# Redesigning a nanobody against a Campylobacter concisus diguanylate cyclase

Target, a diguanylate cyclase from Campylobacter concisus (possibly a single domain): MEEKEMAKNILNHDPLTGLLNRASMQQILNQKELYENRDFAIVMCDIDNFKKINDTYGHSAGDAVLKSLSGIFKSTFRDEDRVARFGGEEFLAVVTGIKKDAAVNVVERVRETLNKNIVEFENIKINATMTFGVVAHDGTGEFSLEKMIKQADELLYVGKRNGKNIVMSADYDPKG

Starting nanobody: EVQLVESGGGLVQAGGSLRLSCVASGITLGDGMVAWYRQPPGNERDWVATIISSITVYADSVKGRFTVSRDNAKNTLYLQMNSLEPEDTATYYCWDDKNEIWGQGTLVTVSS

The target site comprised helical residues Q151, E154, L155, Y157, V158 and R161, strand residues M168 to D171, and loop residues N162 and D173. Numbering runs sequentially along each chain, not by an antibody scheme.

All structures and binding effects here were computed, not measured, and may be mistaken. Each step made replacements in the nanobody and was compared with the reference, the best design up to that point.

## Step 1

With M33→F, T50→H and D97→S, the nanobody was predicted to bind far worse than the starting design. M33 in CDR1 had rested against target Y157 and V158, and T50 in CDR2 against V158. D97 in CDR3 had hydrogen-bonded to target Y157 and formed a salt bridge with R161. No reliable complex emerged, so any clash from the new rings remained conjecture.

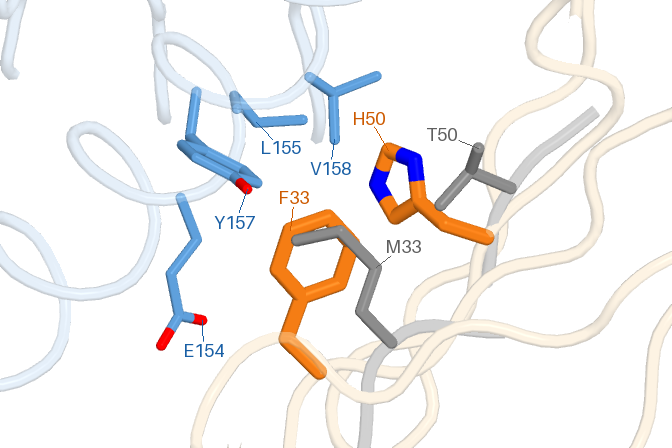
M33→F and T50→H near target Y157 and V158, with old side chains gray, new ones orange and target residues blue. These views use one predicted model apiece and draw its polar contacts as dashes; the description keeps to bonds found in a majority of the models.

## Step 2

The CDR2 replacements I52→D, S53→R and I55→Q gave much worse predicted binding. I52 had packed against target E154, and I55 against Q151 and D173, while S53 only grazed the target. The variant's placement was uncertain, but an aspartate beside E154 could have brought like charges together.

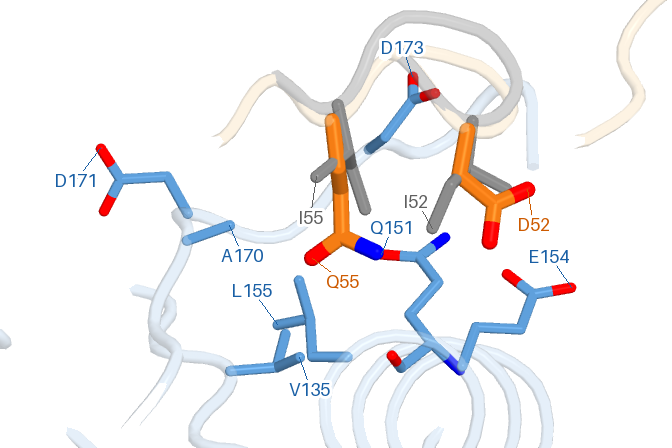
I52→D and I55→Q overlaid on the reference pose, near target Q151, E154 and D173.

## Step 3

Combining I52→W, I55→F and D97→G was predicted to weaken binding greatly. Both CDR2 positions stayed hydrophobic but grew, and glycine removed the side chain that had engaged target Y157 and R161. Without a dependable pose, crowding could not be distinguished from lost contacts.

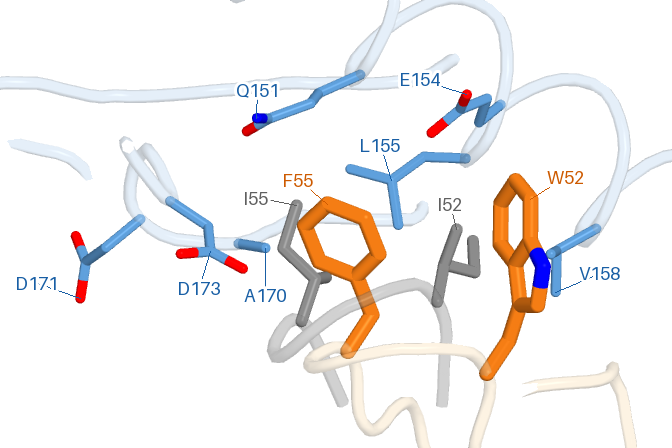
I52→W and I55→F near target Q151, E154 and D173.

## Step 4

A variant carrying I52→N, S54→W and W95→Y was predicted to bind far worse. N52 traded packing on target E154 for a hydrogen bond. W54 gave up serine's hydrogen bond to target D173 and lay against Q151, E154, D173 and G176. In CDR3, Y95 packed on target R161, which tryptophan had only brushed.

Nanobody V57 also reached target M168, but I55 lost its hold on Q151 and D173. The new contacts apparently did not compensate for disturbing CDR2.

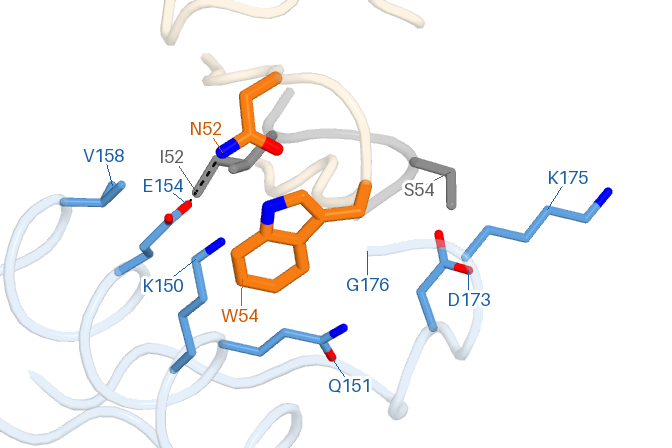
S54→W and I52→N near target Q151, E154, D173 and G176.

## Step 5

Predicted binding was much worse with S54→Y and D97→W. Large rings displaced two small side chains that had hydrogen-bonded to target D173 and Y157, respectively, and the salt bridge to R161 was no longer possible. No trustworthy pose showed where the rings went.

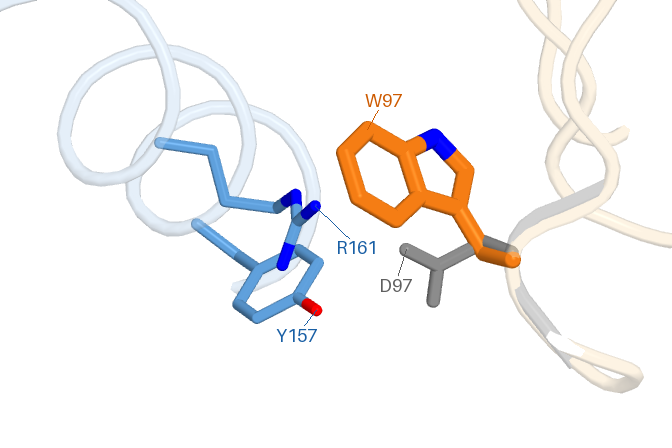
D97→W superimposed on the reference pose, beside target Y157 and R161.

## Step 6

V34→L, W95→E and K98→E together were predicted to bind better, and this variant became the reference. Where W95 had scarcely met target R161, E95 formed a salt bridge, pairing its carboxylate with arginine's positive charge. Positions 34 in CDR1 and 98 in CDR3 had no consistent target contact before or after. The bridge was the likeliest explanation, although indirect help from the other replacements remained possible.

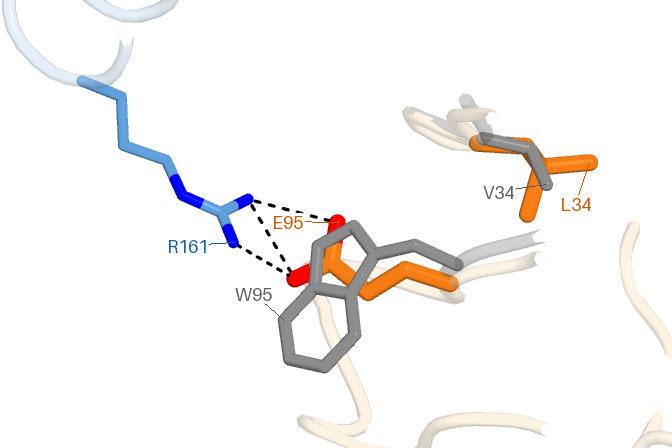
W95→E and V34→L, shown with target R161.

## Step 7

Adding T50→L and I55→N left the nanobody predicted to bind far worse than the new reference. T50 had touched target V158, and I55 now packed against A170 as well as Q151 and D173. Leucine may have been too large, or asparagine too polar, but the complex was too uncertain to tell.

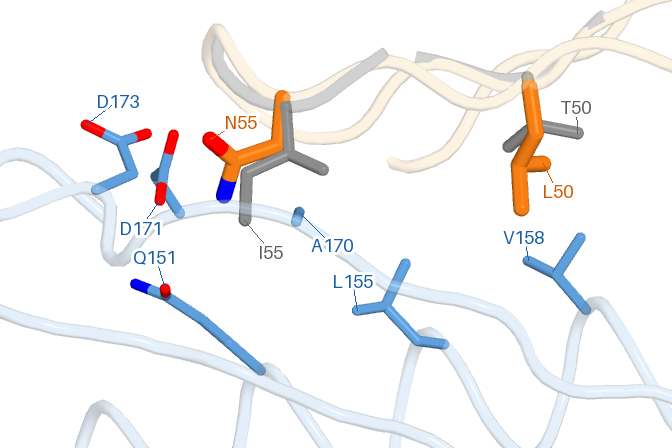
T50→L and I55→N placed on the reference pose, near target Q151, V158, A170 and D173.

## Step 8

The pair I55→Y and V57→T brought a large drop in predicted binding. Tyrosine enlarged the side chain against target Q151, A170 and D173. Threonine added a hydroxyl where CDR2's V57 had skimmed target L155, V158, M168 and S169, a mostly nonpolar surface. Neither change could be assessed in a credible pose.

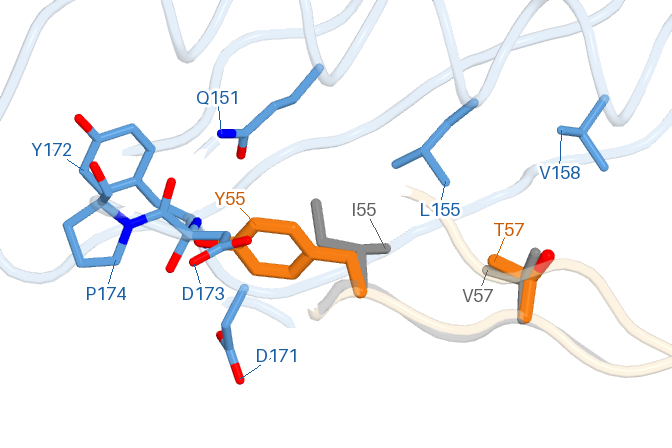
I55→Y and V57→T overlaid on the reference pose, near target Q151, L155, V158 and D173.

## Step 9

With S53→M and V57→I, the prediction was again for far worse binding. S53 had hydrogen-bonded to target D173 in this reference, whereas V57 made only glancing contact. Both side chains grew, perhaps beyond the room available, but no settled complex was obtained to check this.

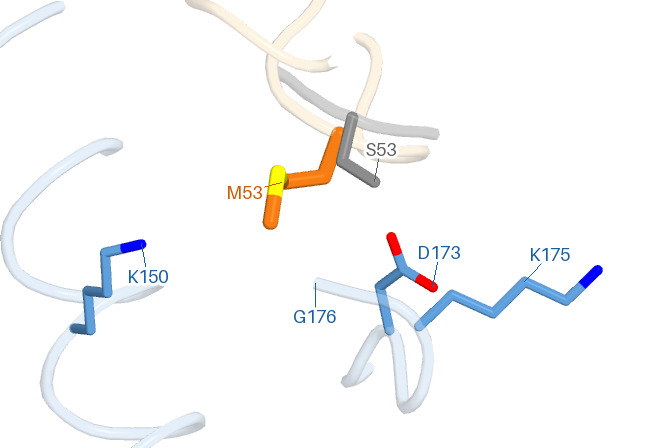
S53→M superimposed on the reference pose, near target D173, K175 and G176.

## Step 10

T50→M, I52→R and E95→W yielded a variant predicted to bind much worse. Longer side chains replaced those touching target V158 and E154, and restoring tryptophan removed the acid paired with R161. Arginine might in principle have paired with target E154, but no reliable pose supported that.

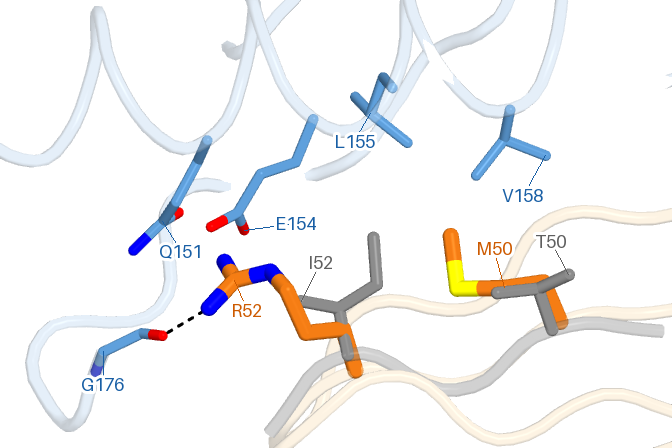
I52→R and T50→M near target E154, L155 and V158.

## Step 11

Binding was predicted to be far worse after T50→P, I52→N and D97→L. The replacements altered the residues meeting target V158, E154 and the Y157–R161 pair, respectively. Proline also lacks a backbone hydrogen-bond donor and may have distorted CDR2. With the pose unresolved, leucine's own effect was unknown.

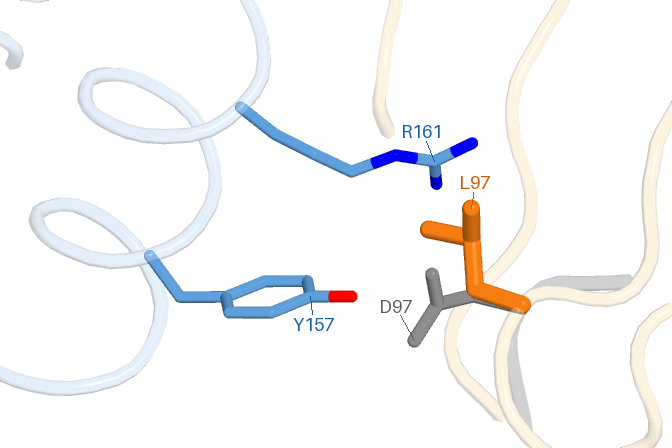
D97→L placed on the reference pose, beside target Y157 and R161.

## Step 12

The combination I52→W, S54→N and I55→Q was predicted to bind much worse. S54 had held target D173 through both backbone and side-chain hydrogen bonds, with an isoleucine packing on either side. The amides could still have donated hydrogen bonds, but their shapes differed, and no convincing complex appeared.

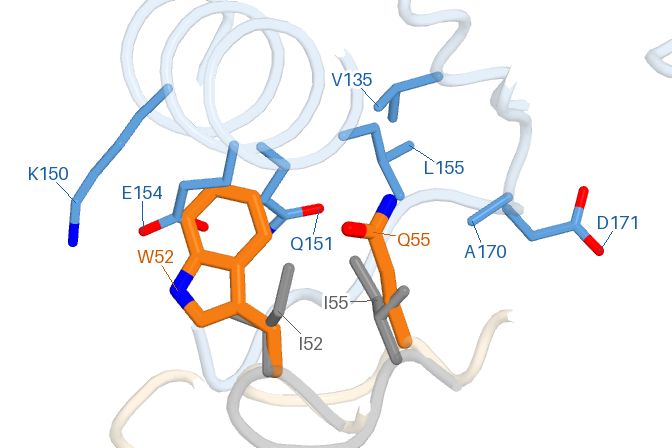
I52→W and I55→Q overlaid on the reference pose, near target Q151, E154 and A170.

## Step 13

M33→L, S54→Y and I55→H lowered predicted binding sharply. Branched leucine replaced the flexible methionine against target Y157 and V158, while two rings entered the CDR2 segment beside D173. Crowding was plausible, though the variant could not be positioned with confidence.

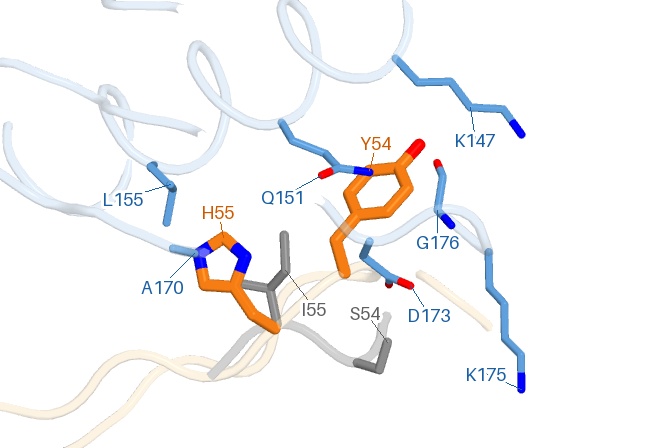
S54→Y and I55→H superimposed on the reference pose, near target Q151, A170 and D173.

## Step 14

With S53→G and D97→M, the nanobody was predicted to bind better and became the reference. G53 lost serine's hydrogen bond and only brushed target D173. M97 gave up aspartate's hydrogen bond and salt bridge, packing instead on both target Y157 and R161. Nanobody M33 lost contact with target V158.

Methionine may have fitted well along the tyrosine ring and arginine's aliphatic stem, with E95 still supplying a negative charge. Glycine may also have relaxed CDR2, and the two effects were not separated.

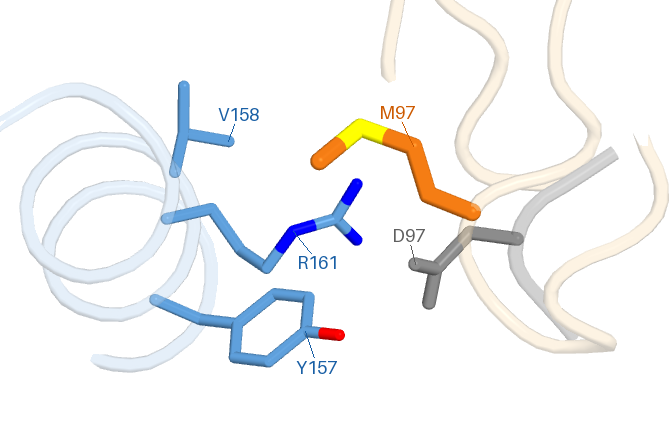
D97→M beside target Y157, V158 and R161.

## Step 15

M33→S, I55→L and E100→D were predicted to make binding far worse. M33 had packed on target E154 and Y157, but the short serine kept no stable contact. L55 retained isoleucine's partners, target Q151, A170 and D173. In CDR3, D100 lost glutamate's faint contact with target Y157, and framework Y37 lost a hydrogen bond to target R161. Lost packing at position 33 was a plausible contributor, though not tested alone.

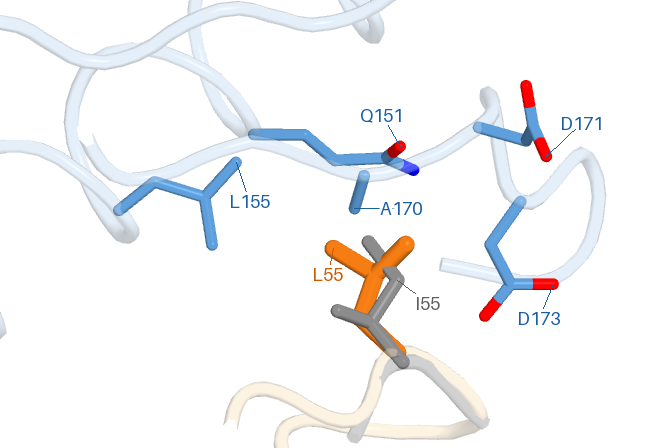
I55→L near target Q151, A170 and D173.

## Step 16

The variant with I55→Y and M97→E was predicted to bind much worse. Tyrosine put a bulky ring at the position facing target Q151, A170 and D173, and glutamate replaced the nonpolar chain against Y157 and R161. Despite the possibility of a salt bridge, no dependable pose was found.

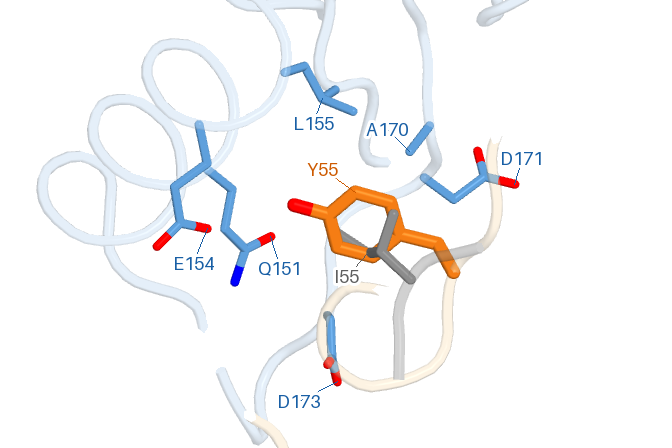
I55→Y near target Q151, A170 and D173.

## What the target wants from a binder

The best design came from step 14 and carried V34→L, S53→G, W95→E, D97→M and K98→E. It was predicted to bind better than the start, with a confidently modelled interface.

Final nanobody: EVQLVESGGGLVQAGGSLRLSCVASGITLGDGMLAWYRQPPGNERDWVATIIGSITVYADSVKGRFTVSRDNAKNTLYLQMNSLEPEDTATYYCEDMENEIWGQGTLVTVSS

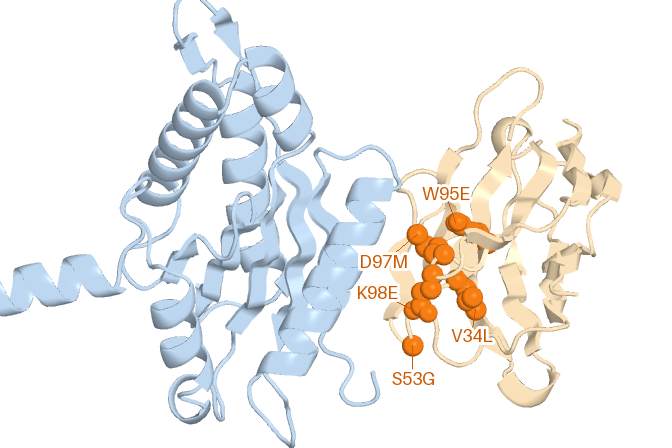
The final complex, with the target pale blue, the nanobody pale orange and side chains that differ from the start as orange spheres.

The predictions favored an acid at nanobody position 95 to pair with target R161, and methionine at 97 to pack on Y157 and R161. Nanobody M33 covered target E154 and Y157. Two framework residues, never varied, completed this side: Y37 hydrogen-bonded to target R161 and N162, and W47 packed on V158, N162 and M168.

In CDR2, the predictions favored compact T50 against target V158, isoleucines at 52 against E154 and at 55 against Q151, A170 and D173, and small residues at 53 and 54, with S54's backbone bonding to D173.

Every variant that changed nanobody position 33, 50, 52, 54 or 55 was predicted to bind far worse. Since replacements always came in groups, none was individually ruled out, but the pattern argued against adding bulk to CDR2, making its isoleucines polar, or shortening M33.